# A minibinder against an XkdN-like protein

The starting design was a 79-residue minibinder with four helices, modelled against a largely helical site on an XkdN-like protein from Eubacteriales. All structures and outcomes described here are computed predictions, and none has been tested experimentally.

Target sequence: MSSLQEILNLNVVDNITHYVEISNRLKDKNGDNLKFKIRPISFEELNRLKRKSTFIDKNGQAIIDEGKLNTLCIIESTLEPSFKDIKSMEKLNTNTPEQYLNKVLLAGEIERLIKEILIISGFMESIDELVCDIKN

Starting binder sequence: SRILTKTEISKLSFYAPPGMSPRAKEIRETNEEIRKAFSEMVRIEFAVDDSPDDDDEELNEKFKKAFKRYIDLIEEAEQ

Backbone model:
Amino acid sequence: MSSLQEILNLNVVDNITHYVEISNRLKDKNGDNLKFKIRPISFEELNRLKRKSTFIDKNGQAIIDEGKLNTLCIIESTLEPSFKDIKSMEKLNTNTPEQYLNKVLLAGEIERLIKEILIISGFMESIDELVCDIKN
Amino acid sequence: SRILTKTEISKLSFYAPPGMSPRAKEIRETNEEIRKAFSEMVRIEFAVDDSPDDDDEELNEKFKKAFKRYIDLIEEAEQ
């Protein structure tokens, strides 16, 4: 087995997590900004969530509900705090993780969290090059 | 310009800079030509994802053209 192959085997993406701060209003028990533990979203997960967030309108056009897509990505990729915690959802009288997320985070906090998830998922580093290649 | 891979196509359709900006979203929602261009790009991306052939050059080129058209329209509208 090559040393390159060994390096790849030791660096599987399933073990990547990061702590991020996306809010100045949310504090932990020590009074420090709450740290959100996130993991990368896989290519397969992203495609599945895109399809869940896409519907066909009356004119036959494919519409991506980007707010729903971002919400689903956050729910899937955030490990702590969990937006799937049953007791927390019941406490706020919500029936879905999406409803819970929208009750506990401000719009700007959601936008910052999804950006951090996309960064650790490797989406940000190649997009500008791809767009430039297409435009040329 | 070169042949795009399935992974590159998926990244472009999801996180295209104009598609992720609040300004671009507003433009898409109010401009019928741009909304149709975005919809066409999405339909082709789903066809790429569903294709068993990772290197279907004709299909991938169709996506690239649809993406370029969408980006050109969005960037022009943002000016």

Binder helix 1 placed F14 among target L46, L69, L118 and F123, and L12 against target L130 and I134. A loop led into helix 2, where R28 paired with target E66. Helix 3 laid F38, V42 and F46 along the target's strands, while its acidic residues met target K50 and R51. Helix 4 rested against target V131, I134 and K135, near the end of that chain.

## The hydrophobic faces of helices 3 and 1

The F46W mutant, altered in helix 3, was predicted to underperform the running best, at this point the starting design. The phenylalanine had lain against target R51 and T54, with its backbone hydrogen-bonded to that arginine. With tryptophan the binder could not be placed reliably, perhaps because the larger ring did not fit there.

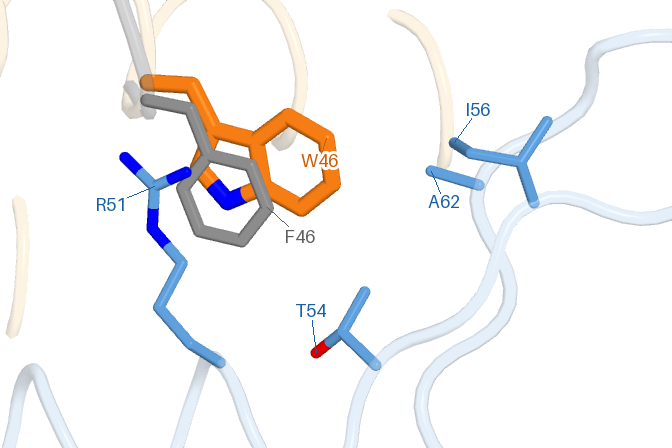
F46W beside target R51, T54, I56 and A62, with the old side chain in gray, the new one in orange and target residues in blue. Throughout, dashed lines are the polar contacts of just the one model drawn; a bond that most other predictions lack is treated as absent in the text.

The V42E mutant, one turn earlier on that helix, bound the target worse in the prediction. Valine had covered target A62 and I64, and with glutamate no dependable binding arrangement emerged. The likely cost was stripping water from a charge to set it against a nonpolar surface.

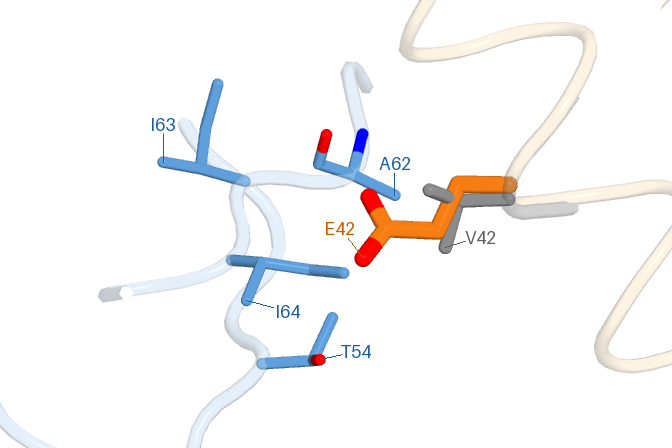
V42E superimposed on the earlier design's pose, with target T54, A62, I63 and I64.

F14V, in helix 1, was modelled as a compromised binder. The ring had reached target L46, K50, L69, L118 and F123, whereas the mutant's position on the target was uncertain. Valine is short and branches close to the backbone, so it probably could not reach far enough into this hydrophobic patch.

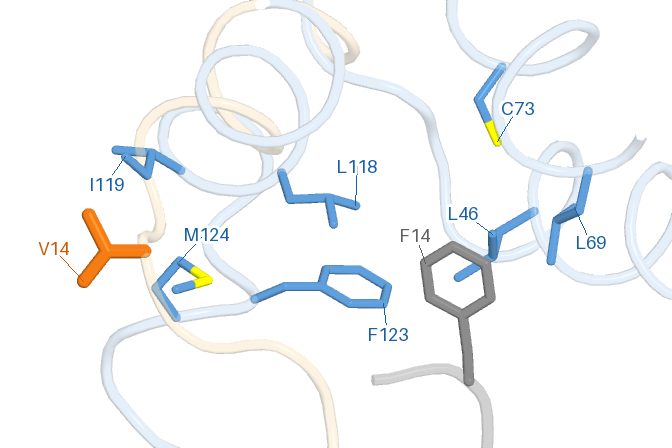
F14V overlaid on the earlier design's pose, among target L46, L69, L118 and F123.

Between the running best and V42F, back on helix 3, the prediction favored neither. Phenylalanine kept the contact with target I64 and gave up the one with A62. Taken with the glutamate result, this suggested that the position tolerated bulk more readily than negative charge. Valine was retained.

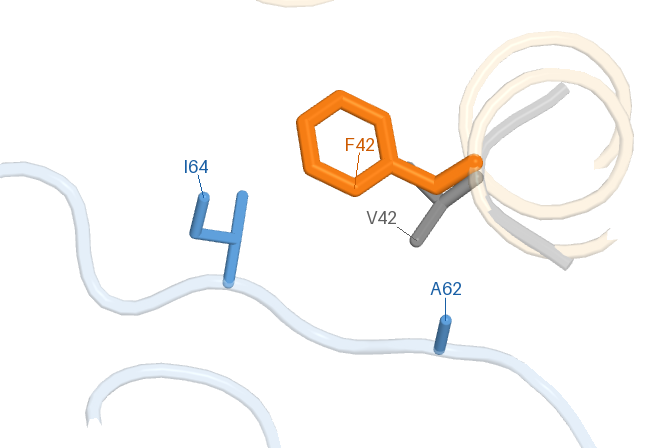
V42F next to target A62 and I64.

What F14L/Y15L did in helix 1 was leave predicted binding about where it was. L14 touched target L46 and L69, only part of what the ring had covered, and position 15 exchanged target L118 and M124 for F123. The two leucines apparently made an adequate hydrophobic face together, but the pair was not carried forward.

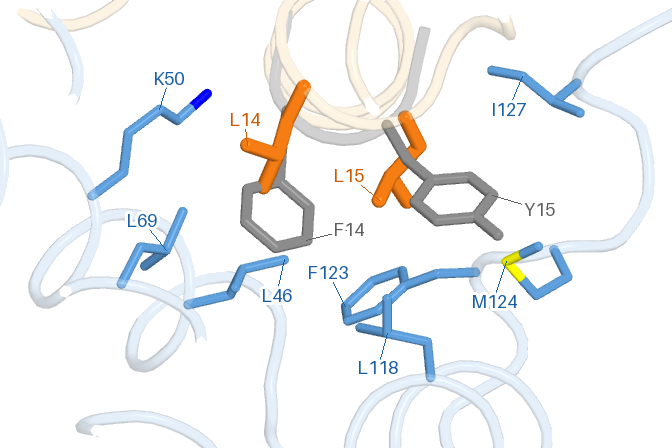
F14L/Y15L with target L46, K50, L69, L118, F123, M124 and I127.

Bearing L12N in the same helix, the binder was expected to hold the target less strongly. Leucine had rested on target L130 and I134, and the asparagine mutant gave no trustworthy pose. A small polar amide was presumably a poor partner for those aliphatic side chains.

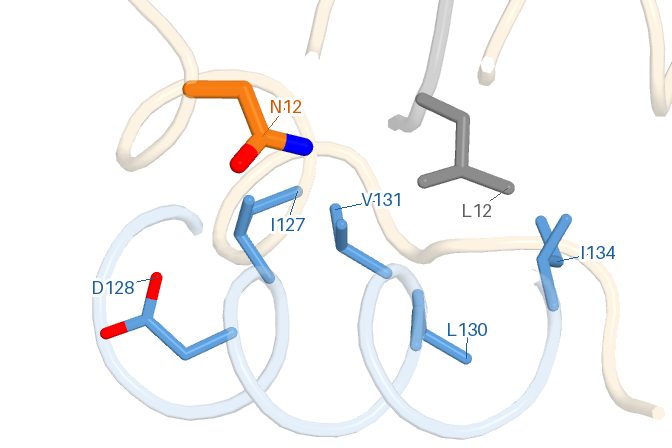
L12N placed on the earlier design's pose, near target I127, L130, V131 and I134.

## Helix 1 and the adjoining loop

F14L/P18M, which changed helix 1 and the loop after it, was predicted to outperform the running best by a wide margin. Proline had made no consistent contact, whereas M18 reached target L46, L69, I114 and L118, much of the patch formerly covered by F14. L14 now lay against target F43, L46, K50 and F123. Binder K11, Y15 and P17 also gained contacts with target F43, V131 and E66, respectively.

Leucine and a flexible methionine plausibly filled this surface better than one rigid ring. P18M was never tried alone, so the credit belonged to the pair, which was carried forward as the running best.

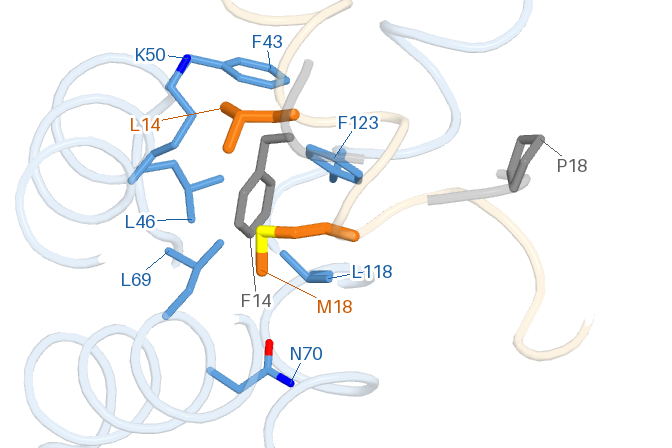
F14L/P18M among target F43, L46, K50, L69, L118 and F123.

The S10D mutant, in helix 1, was computed to bind the target better. In the running best, serine only grazed target N47 and K50, while aspartate settled against N47. The nearby target lysine might have welcomed a negative charge, but no salt bridge appeared, and closer packing was the simpler reading. D10 joined the running best.

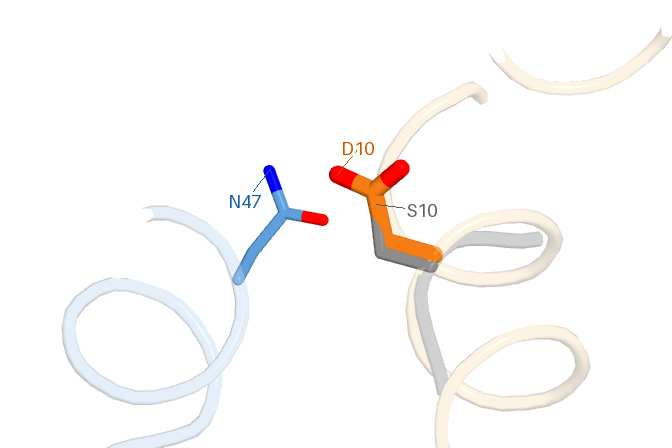
S10D beside target N47.

## The polar contacts of helices 2 and 3

R28D/E45Q behaved in the prediction as a severely compromised binder. R28 in helix 2 had formed a salt bridge with target E66, and E45 in helix 3 had formed one with target K50. The mutations reversed the first charge and neutralized the second, and the complex no longer had a well-defined arrangement. Lost charge pairing was a reasonable explanation, though the two effects could not be separated.

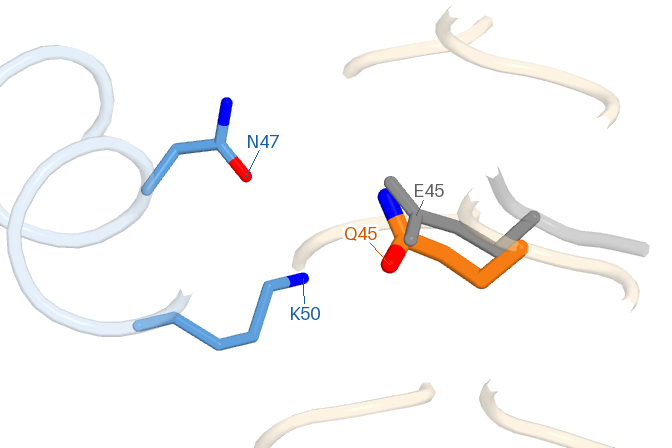
The E45Q mutation with target N47 and K50.

Of the running best and S39D, in helix 3, neither was predicted to be the better binder. Serine had touched target Q61 and A62 and hydrogen-bonded to the A62 backbone. Aspartate instead made a backbone hydrogen bond with target Q61 and leaned on I63. Among other shifts, binder R2 gained a salt bridge to target D133 and M18 lost target I114. The exchanges seemed to cancel, and serine stayed.

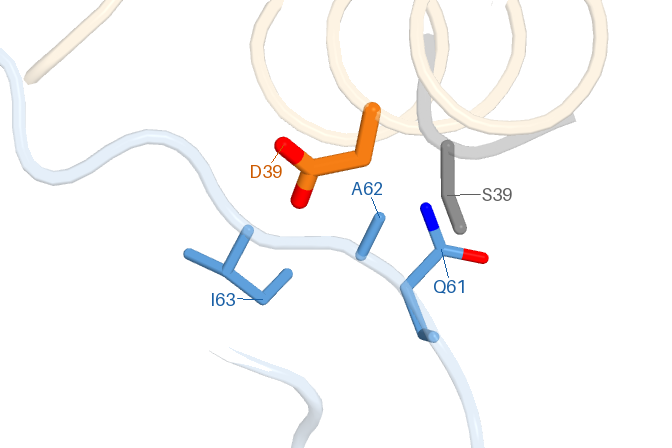
S39D alongside target Q61, A62 and I63.

## Helices 4 and 1 against the target's helices

The effect of I71H, in helix 4, was to reduce predicted binding. Isoleucine had lain along target K135, whereas histidine touched target V131. Binder P17 also lost target L69, although R2 gained the bridge to target D133. The hydrocarbon stem of a lysine is a useful packing surface, and it may have suited isoleucine better than a polar ring.

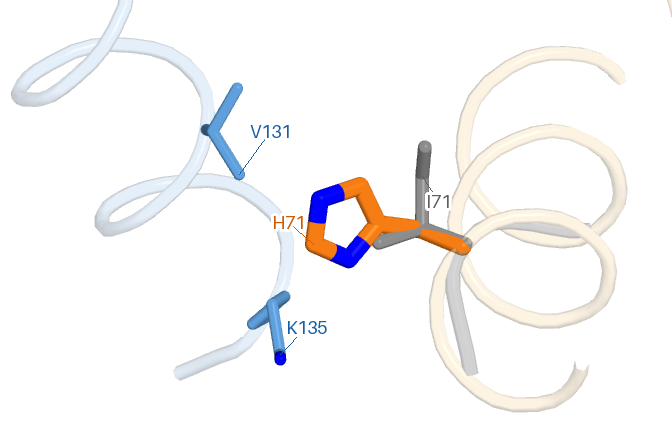
I71H with target V131 and K135.

With L14S in helix 1, the binder was predicted to bind far less strongly. Leucine had contacted target F43, L46, N47, K50 and F123, but serine merely brushed L46 and K50. The neighbors loosened too, as D10 lost target N47 and both L12 and Y15 lost target V131. Like the valine result, this pointed to a need for a hydrophobic side chain with enough reach.

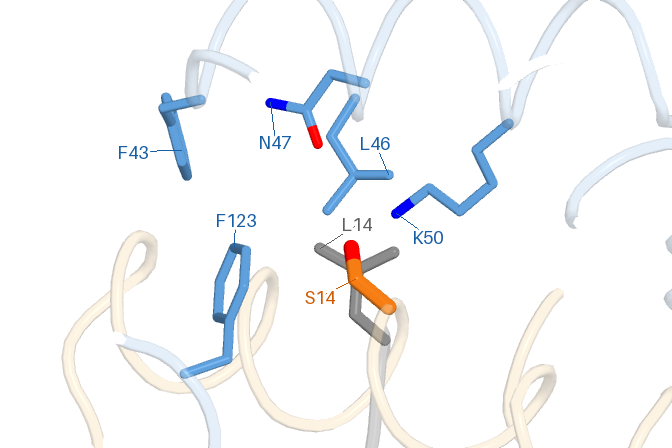
L14S among target F43, L46, N47, K50 and F123.

R28K/F67D, in helices 2 and 4, fell far below the running best in the prediction. R28 had paired with target E66 and F67 had covered target V131 and I134, but the mutant could not be positioned with any certainty. Lysine preserved the positive charge, so an aspartate facing nonpolar residues was the likelier culprit, though neither mutation was tested alone.

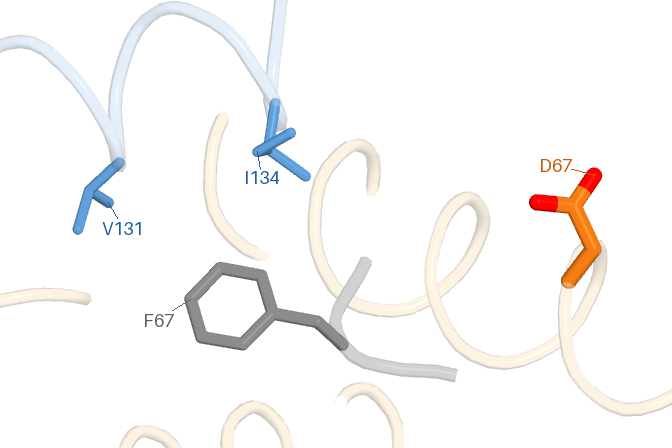
The F67D mutation superimposed on the earlier design's pose, with target V131 and I134.

The D10L mutant, in helix 1, was modelled to bind about as well as the running best. Leucine kept target N47 and added F43 and K50, and binder T7 and K11 also gained contacts. In return, L4, L14 and Y15 lost target I134, F43 and M124, respectively. A negative charge at position 10 therefore seemed dispensable, although aspartate was kept.

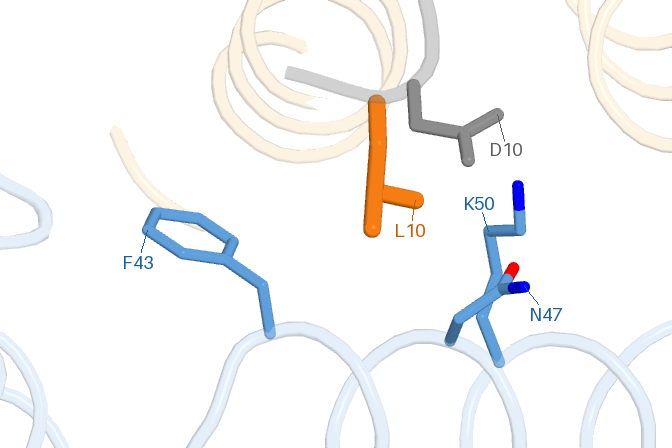
D10L next to target F43, N47 and K50.

Y15L, this time on its own, came out as a weaker predicted binder. Tyrosine had spanned target M124, I127 and V131, and leucine fell short of V131. Farther away, binder D49 lost its salt bridge to target R51 and I71 lost target K135, despite polar gains at R2 and D10. The ring's reach may have mattered more here than in the neutral F14L/Y15L mutant, made from a design in which tyrosine did not touch target V131.

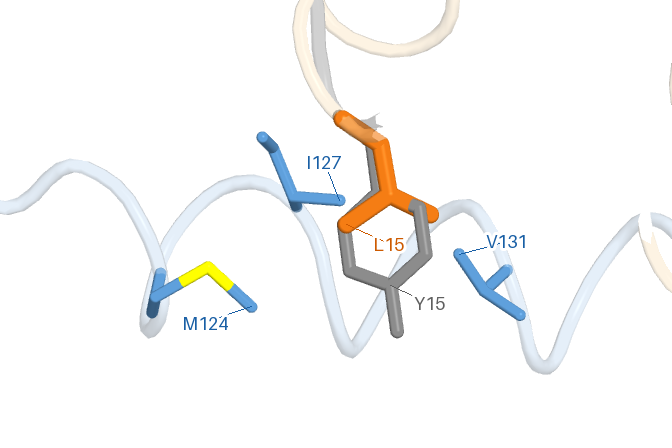
Y15L beside target M124, I127 and V131.

## The loops and the far end of helix 3

Between the running best and G19D/D50Y, the prediction strongly favored the running best. G19, in the loop after helix 1, had skimmed target F123 and M124, and D50 in helix 3 had paired with target R51. The mutant had no convincing placement. A new charge beside hydrophobic residues, the loss of glycine's backbone freedom or the missing salt bridge could each have contributed.

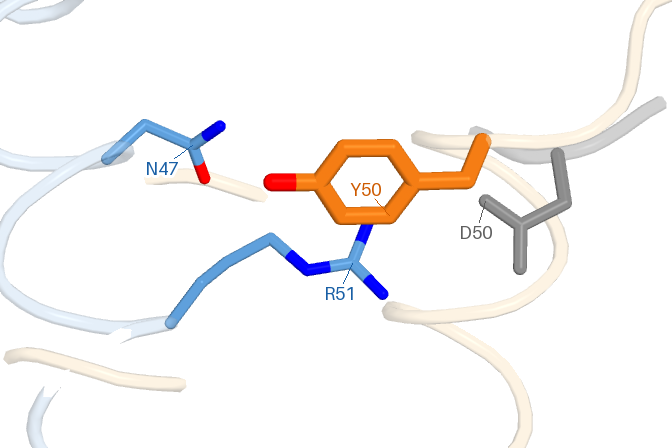
The D50Y mutation overlaid on the earlier design's pose, with target N47 and R51.

R2K, in the N-terminal loop, essentially left predicted binding as it was. Arginine had made only glancing contact with target L130, and lysine found no lasting partner. Elsewhere, K11 gained target I127 and D49 lost its bridge to target R51. The position appeared peripheral, and arginine remained.

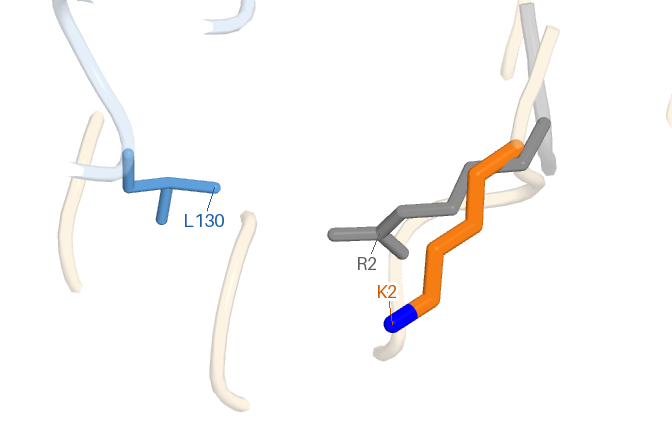
R2K near target L130.

Carrying F46L in helix 3, the binder was predicted to bind more strongly. Leucine lay against target R51 and T54, as phenylalanine had. Around it, E45 gained a salt bridge to target R51 and D49 packed against the same arginine. K11 also gained target I127, while P17 and S39 lost contacts with target L69 and Q61, respectively. The smaller side chain may have let the acidic residues close in on the arginine, a reading consistent with tryptophan's poor showing. The mutation was kept.

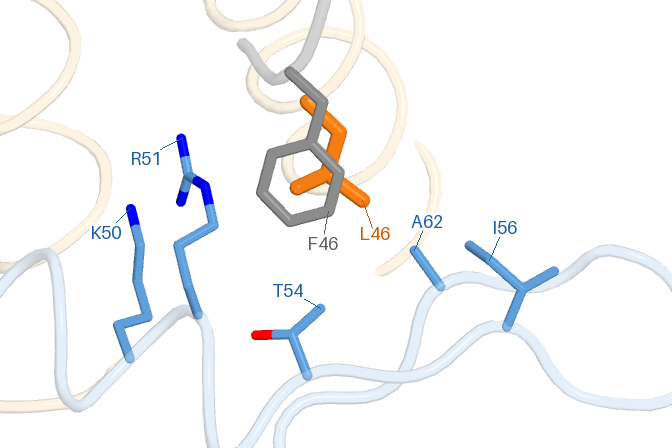
F46L with target K50, R51, T54, I56 and A62.

## The interface as a whole

The best design overall was S10D/F14L/P18M/F46L. It was predicted to bind far better than the starting design, and its interface was modelled with confidence.

Final binder sequence: SRILTKTEIDKLSLYAPMGMSPRAKEIRETNEEIRKAFSEMVRIELAVDDSPDDDDEELNEKFKKAFKRYIDLIEEAEQ

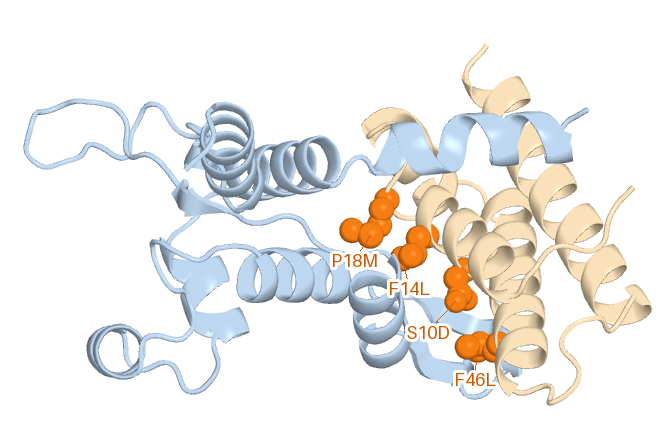
The final complex, with the target in pale blue, the binder in pale orange and the side chains of S10D/F14L/P18M/F46L as orange spheres.

The predictions favored thorough hydrophobic coverage of target F43, L46, L69, L118 and F123, best supplied by binder L14 and M18 together. Valine and serine were residues to avoid at position 14. Along the target's C-terminal stretch, the preference was for keeping the nonpolar L12 and I71, the aromatic Y15 and probably F67. At binder position 10, aspartate improved on serine and leucine did about as well as aspartate, while positions 2 and 39 tolerated the changes tried.

Against the target's strands, the predictions favored a nonpolar residue at binder position 42, where valine and phenylalanine both served and glutamate did not. At binder position 46 they preferred leucine to either aromatic ring. Around these contacts, the best design paired R28 with target E66, and acidic residues of helix 3 with target K50 and R51. Those pairings looked worth preserving, although the binder's side of them was only ever changed in double mutants.